# Side-chain swaps in a minibinder against mouse metalloproteinase inhibitor 1

The target is the NTR domain of metalloproteinase inhibitor 1 from Mus musculus.

Target sequence: CSCAPPHPQTAFCNSDLVIRAKFMGSPEINETTLYQRYKIKMTKMLKGFKAVGNAADIRYAYTPVMESLCGYAHKSQNRSEEFLITGRLRNGNLHISACSFLVPWRTLSPAQQRAFSKTYSAGC

Starting binder sequence: NTVVEKVEFLRDGDRRSLRVRFRYELPNAGGELERRSAEVTVPIMAAFVESVTPKDVADYAQAVADDHVFMEEAQ

In silico complex, binder last:
């Protein structure tokens, strides 16, 4: 999988969903479709309100199983750590990849955190 | 460690942008902190220009600067 690191504001503008969420364990693999899904606990939705009728319906992040198709492999064992997750909606489901902007929330500066919450939309 | 030094609103016809000048520090090849400067221009919506408080501008400008440094660190 080969992609440039995404710029945070570009990722915000191009994504259907931008959320804060925790990863709740190992992914569920579907060997027939070659997709897997991570159970997530969303703590805040920052973008995507119009595209999602009920925020409670966002309970998984789907990604290809194969790294060659840019499947996201979550490395942290910390179920309490909050991540900033960006992705696309396909059939009502959140899809992410290794090329998505996806980082621990705590690694963002205070200004970046405020921008994800409020001001990035100004430059889309 | 990223310090915004100047913020300018720019207009080119119907297009609006914000130009942010800032300084920051990153380790050089030898591991020592090196002072750097940069200037970044980003597009903004006219509605943002019309509705912002000075704090909103300062917050956004800081995010623009922080994003630039973030991208350099990711290289």
């Amino acid at each position: 999988c080969s992609c440039a690191p995404p710029h945070p504001q570009t990722a915000f503008c191009n994504s259907d969903l931008v959320i804060r969420a925790k990863f709740m364990g190992s992914p569920e693999i579907n060997e027939t479709t070659l997709y897997q899904r991570y159970k997530i606990k969303m703590t805040k939705m920052l973008k995507g309100f119009k595209a999602v009728g009920n925020a409670a319906d966002i309970r998984y992040a789907y990604t290809p199983v194969m790294e060659s198709l840019c499947g996201y492999a979550h490395k942290s064992q910390n179920r309490s750590e909050e991540f900033l997750i960006t992705g696309r909606l396909r059939n009502g489901n959140l899809h992410i990849s290794a090329c998505s902007f996806l980082v621990p929330w705590r690694t963002l500066s205070p200004a970046q955190q405020r921008a994800f919450s409020k001001t990035y939309s100004a430059g889309c | 460690n990223t310090v915004v030094e100047k913020v300018e609103f720019l207009r080119d016809g119907d297009r609006r942008s914000l130009r942010v000048r800032f300084r920051y520090e990153l380790p050089n090849a030898g591991g020592e902190l090196e002072r750097r400067s940069a200037e970044v221009t980003v597009p903004i919506m006219a509605a943002f220009v019309e509705s912002v408080t000075p704090k909103d501008v300062a917050d956004y400008a800081q995010a623009v600067a922080d994003d630039h440094v973030f991208m350099e660190e990711a290289q």

All structures and binding changes here are computed predictions, not measurements.

## Mutant 1: M45->Y, F48->R and D66->Y

The model says that M45->Y, F48->R and D66->Y together greatly weaken the interface. In the parent (the best design so far, here the starting one), M45 and F48 rest against target A122, while D66, on helix 2, hydrogen-bonds to target S109 and lies against Q112. The mutant has no reliable bound structure, so its contacts are unknown. Extra bulk or the new charge could be responsible, and the parent is kept.

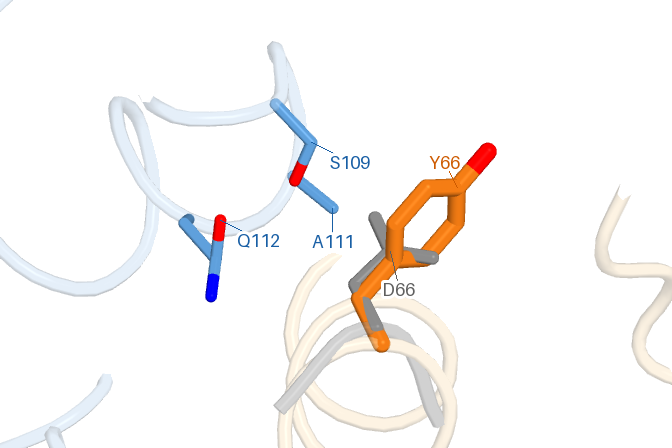
D66->Y near target S109, A111 and Q112, with the old side chain in gray, the new one in orange and target residues in blue. Here and below, any dashes link polar atoms that lie close in one sampled model; only those that persist from model to model count as bonds in the text.

## Mutant 2: A63->F, D67->V and M71->L

Combining A63->F, D67->V and M71->L is predicted to be very unfavorable for binding. These positions line one face of helix 2: A63 meets target A111, D67 hydrogen-bonds to target Q112 and Y120, and M71 covers target P5 through P8. Valine cannot make those hydrogen bonds, and phenylalanine may crowd the space alanine fills. Both explanations are inferences, since the model cannot place this mutant with confidence.

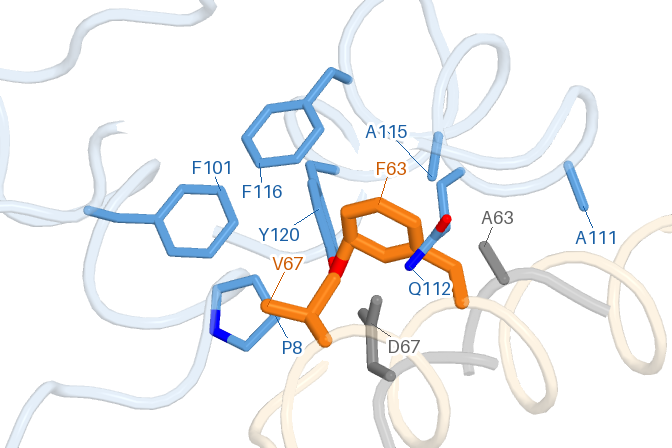
A63->F and D67->V among target P8, A111, Q112 and Y120.

## Mutant 3: Y60->N, D67->W and F70->M

As modelled, Y60->N, D67->W and F70->M render the binder far less sticky toward the target. The parent's Y60, also on helix 2, hydrogen-bonds to target Q9 and leans on T119 and Y120, while its F70 sits against target P8 and F101. No dependable complex emerges. Removing both rings along with the aspartate plausibly disturbs too much at once.

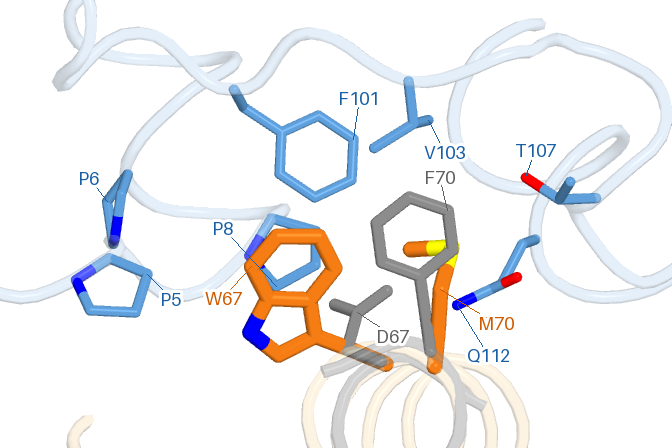
D67->W and F70->M near target P8, F101 and Q112, with the old binder laid onto the new pose.

## Mutant 4: M45->Y, D59->Y and F70->V

If M45->Y, D59->Y and F70->V were made, binding would be expected to suffer badly. The parent's D59, on helix 2, forms a salt bridge with target R114, which uncharged tyrosine cannot reproduce. Valine may also be too short to reach target P8 and F101. The mutant's placement is uncertain, and no single swap can be blamed.

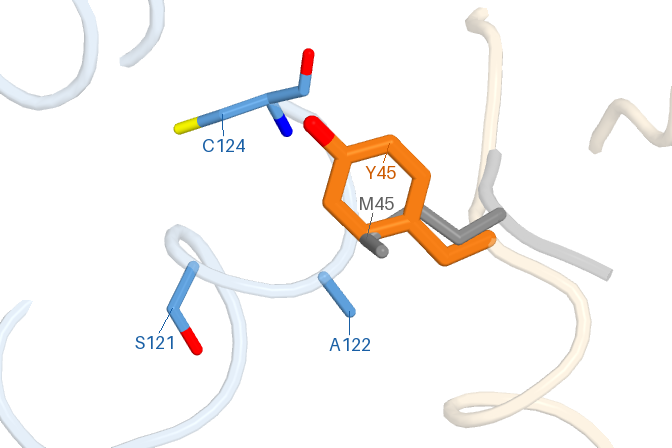
M45->Y beside target S121, A122 and C124.

## Mutant 5: P43->Q, F48->V and F70->L

Following P43->Q, F48->V and F70->L, the target is predicted to be bound about as well as by the parent. Position 43, on strand 3, only grazes target A122 and G123 with either side chain. V48, on helix 1, still meets target A122, and L70 still meets target P8 and F101, although binder M45 stops packing against A122. Smaller hydrophobic residues seem able to stand in for both rings, but the swaps are not kept.

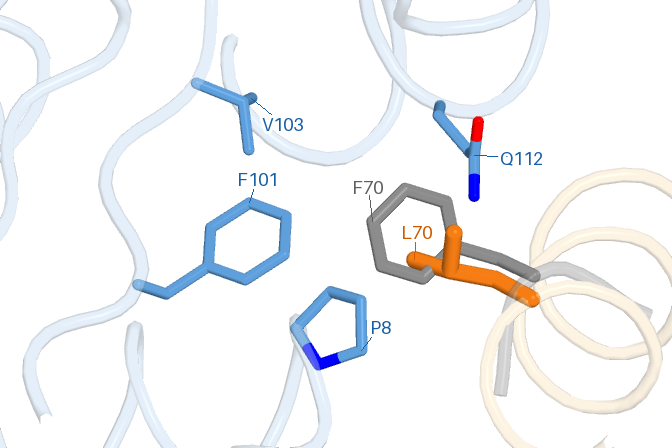
F70->L near target P8, F101, V103 and Q112.

## Mutant 6: V42->R and M45->K

The model says that V42->R with M45->K strengthens the interface. On strand 3, V42 has no lasting contact with the target, whereas the longer arginine reaches target Q9 and hydrogen-bonds to it. In the nearby loop, K45 keeps the backbone-to-backbone hydrogen bond with target A122 and trades methionine's packing for a hydrogen bond to the backbone of target S121. Either new polar contact could explain the gain. This mutant becomes the parent.

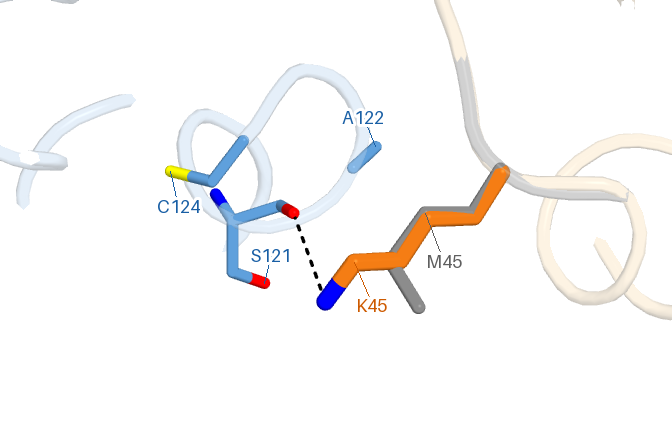
M45->K beside target S121, A122 and C124.

## Mutant 7: A63->S

A63->S is computed to be neutral for binding. Serine sits against target A111 just as alanine does, suggesting that a small side chain fits here even with a hydroxyl. Elsewhere, binder D56 gains packing against target K118 and T119, while binder M71 slips off target P8. The parent keeps its alanine.

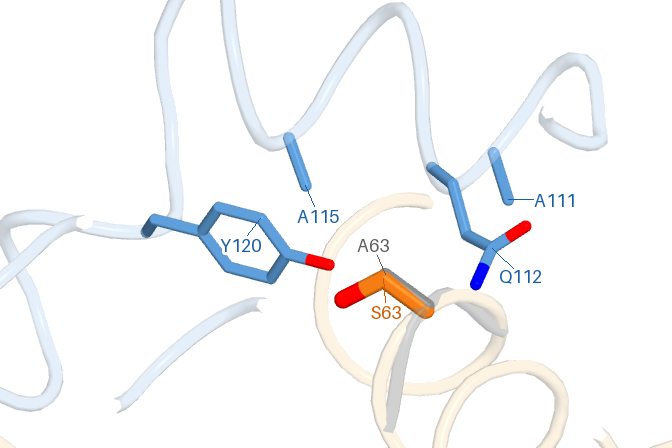
A63->S near target A111, Q112, A115 and Y120.

## Mutant 8: M71->E

In the prediction, M71->E renders the binder far less sticky. Methionine lies along target P5, P6, H7 and P8, but glutamate touches only H7, and binder A74 also loses target P5. Proline rings offer a largely nonpolar surface, which probably suits a flexible, greasy side chain much better than a carboxylate that prefers water.

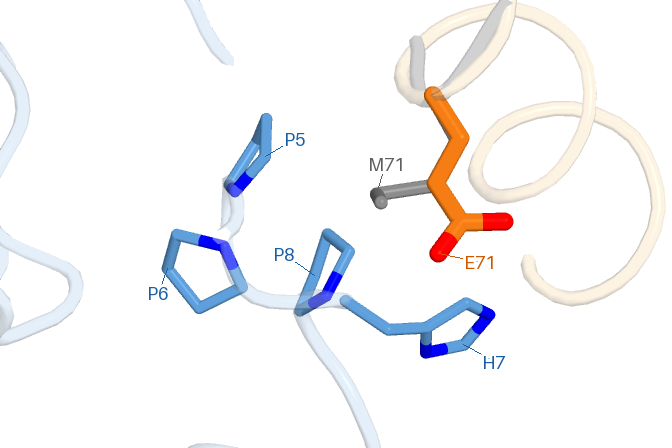
M71->E along target P5, P6, H7 and P8.

## Mutant 9: K45->A, D66->L and A74->F

If K45->A, D66->L and A74->F were made, predicted binding would be severely compromised. Alanine and leucine lack the polar groups that K45 and D66 offer to target S121 and S109, and phenylalanine adds bulk where A74 meets target P5. The model finds no convincing arrangement for this mutant, so these remain possible causes only.

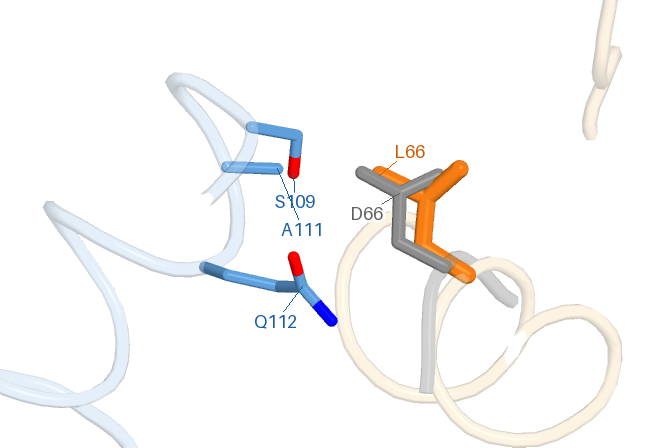
D66->L near target S109, A111 and Q112.

## Mutant 10: D67->W

Following D67->W, the target is expected to be bound far worse than by the parent. Aspartate nestles against target H7, P8 and Y120 and hydrogen-bonds to Q112 and Y120. Tryptophan packs against target P8 and F101 but makes neither bond. The effect spreads: binder R42 and K45 lose their hydrogen bonds and instead touch target H7 and C124, respectively. The large ring seems to shift the whole binder, and the new packing does not compensate.

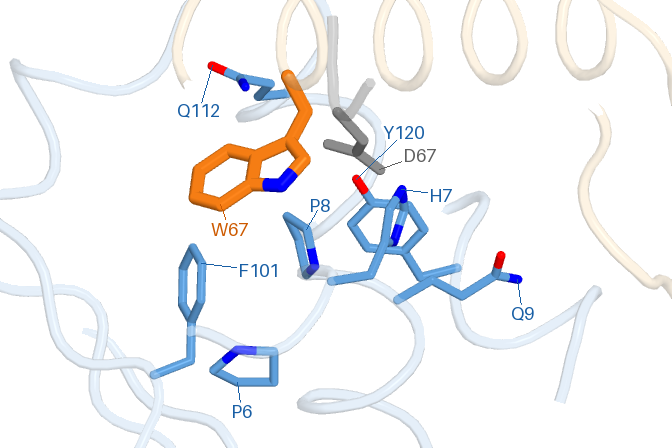
D67->W among target H7, P8, F101, Q112 and Y120.

## Mutant 11: K45->N, Y60->F and F70->L

The model says that K45->N, Y60->F and F70->L sharply weaken the interface. F60 still rests on target Q9 and T119 but has no hydroxyl to bond with Q9. N45 bonds to the backbone of target A122 and gives up S121, while L70 retains target P8 and F101. Binder D66 and M71 also lose some packing. Because mutant 5 tolerates L70, the missing hydroxyl is a reasonable suspect, although it is not tested alone.

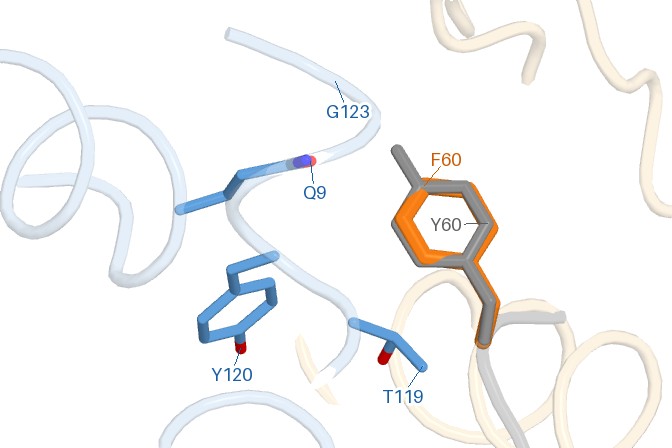
Y60->F near target Q9, T119, Y120 and G123.

## Mutant 12: K45->M, Y60->Q and A74->L

Together, K45->M, Y60->Q and A74->L are strongly unfavorable for predicted binding. M45 returns to its original contacts with target A122, and L74 still touches target P5. Q60 hydrogen-bonds to target T119 but loses Q9 and the ring's packing, while binder F70 moves off target P8 toward V103, L108 and Q112. This again suggests that tyrosine helps seat helix 2, though the other swaps may contribute.

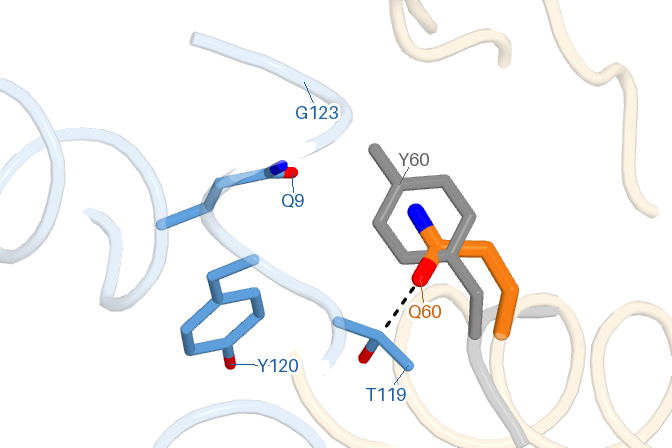
Y60->Q near target Q9, T119, Y120 and G123.

## Mutant 13: F70->Y

As modelled, F70->Y renders the binder slightly stickier. Tyrosine keeps the ring against target P8 and F101, and its hydroxyl finds no hydrogen-bond partner on the target. Binder D56 picks up target T119 while binder M71 loses target P8, so the contacts do not clearly explain the small gain. Y70 is carried forward alongside R42 and K45.

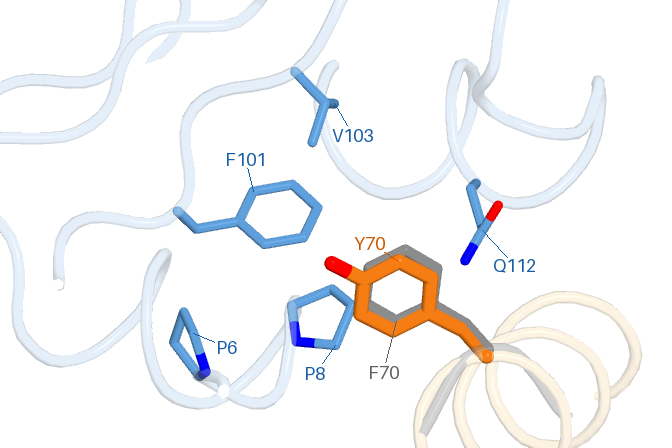
F70->Y near target P6, P8, F101 and V103.

## Mutant 14: V7->A and K55->E

If V7->A and K55->E were made, binding would be expected to stay much the same. Binder position 7, on strand 1, makes no lasting target contact either way. K55, on helix 2, sits near the like charge of target R114, so reversing it might seem helpful. However, E55 forms no stable contact, and the original repulsion may be mild. Neither swap is kept.

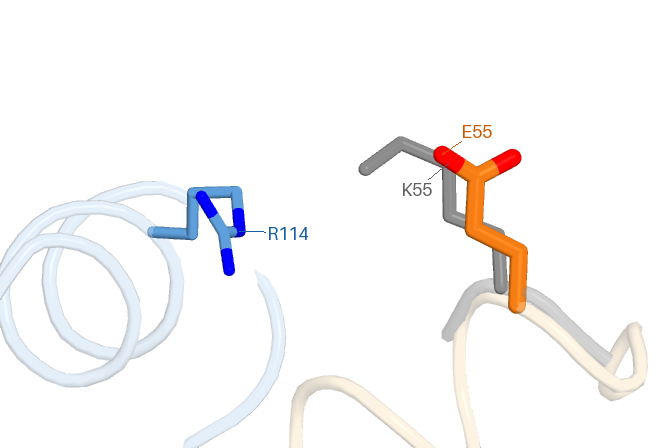
K55->E near target R114.

## Mutant 15: Y60->E, Y70->F and M71->Y

Following Y60->E, Y70->F and M71->Y, the target is predicted to be bound far worse than by the parent. No trustworthy complex is available to inspect. Returning to F70 undoes only a slight gain, so the likelier causes are the charge replacing the ring beside target Q9, T119 and Y120, or the rigid ring replacing methionine beside target P6 and H7.

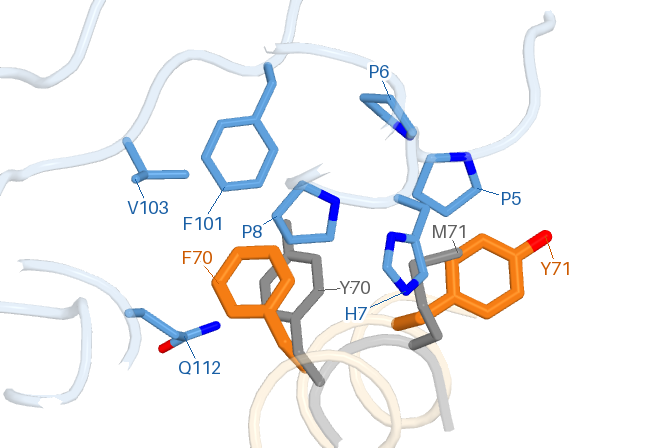
Y70->F and M71->Y near target P6, H7, P8 and F101.

## Mutant 16: I44->V

The model says that I44->V leaves the strength of the interface essentially intact. Both side chains merely brush target A122 and G123 from the binder's loop, so trimming a carbon probably costs little. Binder D56 gains packing against target K118 without clear benefit, and the parent keeps I44.

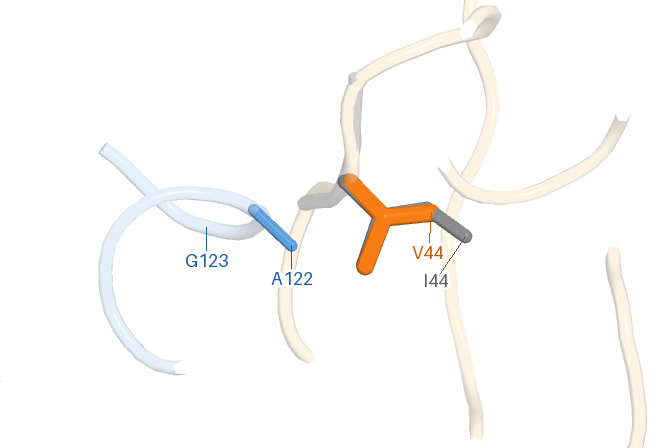
I44->V beside target A122 and G123.

## Mutant 17: K45->D

K45->D is predicted to be neutral for binding. Aspartate loses the hydrogen bond to target S121, but packs against A122 and preserves the backbone-to-backbone bond with it. Tolerance of a charge reversal suggests that the backbone matters more here than the side chain's charge. It also hints, without proving, that R42 supplies much of the gain in mutant 6. K45 stays.

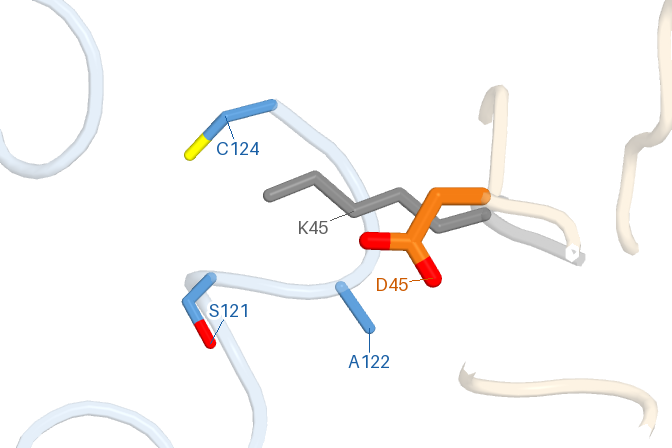
K45->D beside target S121, A122 and C124.

## Mutant 18: E39->I, Y70->M and E73->A

In the prediction, E39->I, Y70->M and E73->A render the binder slightly stickier. M70 takes over the ring's contacts with target P8 and F101, so that patch does not appear to require an aromatic residue. Positions 39, on strand 3, and 73, on helix 2, have no lasting target contact before or after, and binder D56 and A74 lose some packing. The contacts do not account for the gain, but all three swaps are kept.

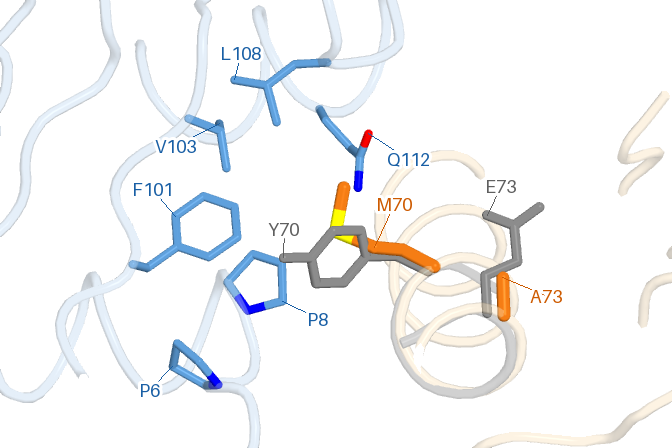
Y70->M and E73->A with target P8, F101, V103 and L108.

## The resulting design

The best design overall is mutant 18, which differs from the start by E39->I, V42->R, M45->K, F70->M and E73->A. It is predicted to bind far better than the starting binder, and its interface is modelled with confidence.

Final binder sequence: NTVVEKVEFLRDGDRRSLRVRFRYELPNAGGELERRSAIVTRPIKAAFVESVTPKDVADYAQAVADDHVMMEAAQ

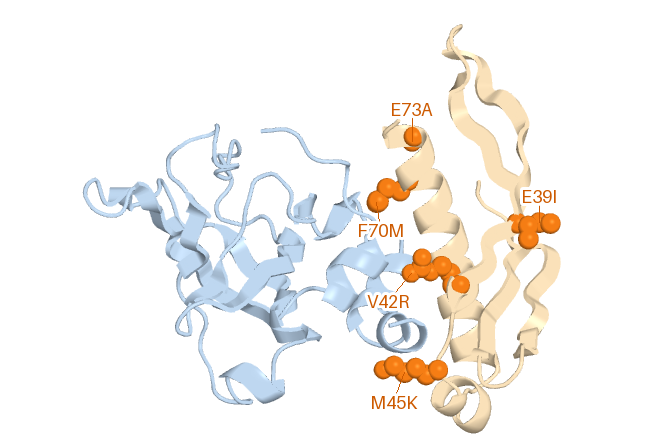
The whole final complex, with the target in pale blue, the binder in pale orange and side chains that differ from the start as orange spheres.

## What this target wants from a binder

The predictions favor an interface carried by the binder's helix 2. The clearest evidence, from single swaps, supports a compact hydrogen-bond acceptor, D67, facing target Q112 and Y120, and a flexible nonpolar residue, M71, along the target's proline-rich stretch from P5 to P8. Y60 also appears important, offering both a ring and a hydroxyl to target Q9. Every mutant replacing it fares much worse, although each carries other swaps too.

Binder position 70 suits a sizeable, mostly hydrophobic side chain against target P8 and F101, with phenylalanine, leucine, tyrosine and methionine all accommodated. Position 63 accepts small residues. The favored designs retain D56 and D59 opposite target K118 and R114, and D66 opposite target S109, though none is tested alone. Beyond the helix, they have R42 reaching target Q9 and the backbone of position 45 bonded to target A122, where lysine and aspartate serve about equally.

The predictions argue against a bulky ring at binder position 67, a negative charge at 71 and, less directly, giving up the tyrosine at 60. Swaps at the edge of the interface, at binder positions 43, 44 and 55, appear to offer little.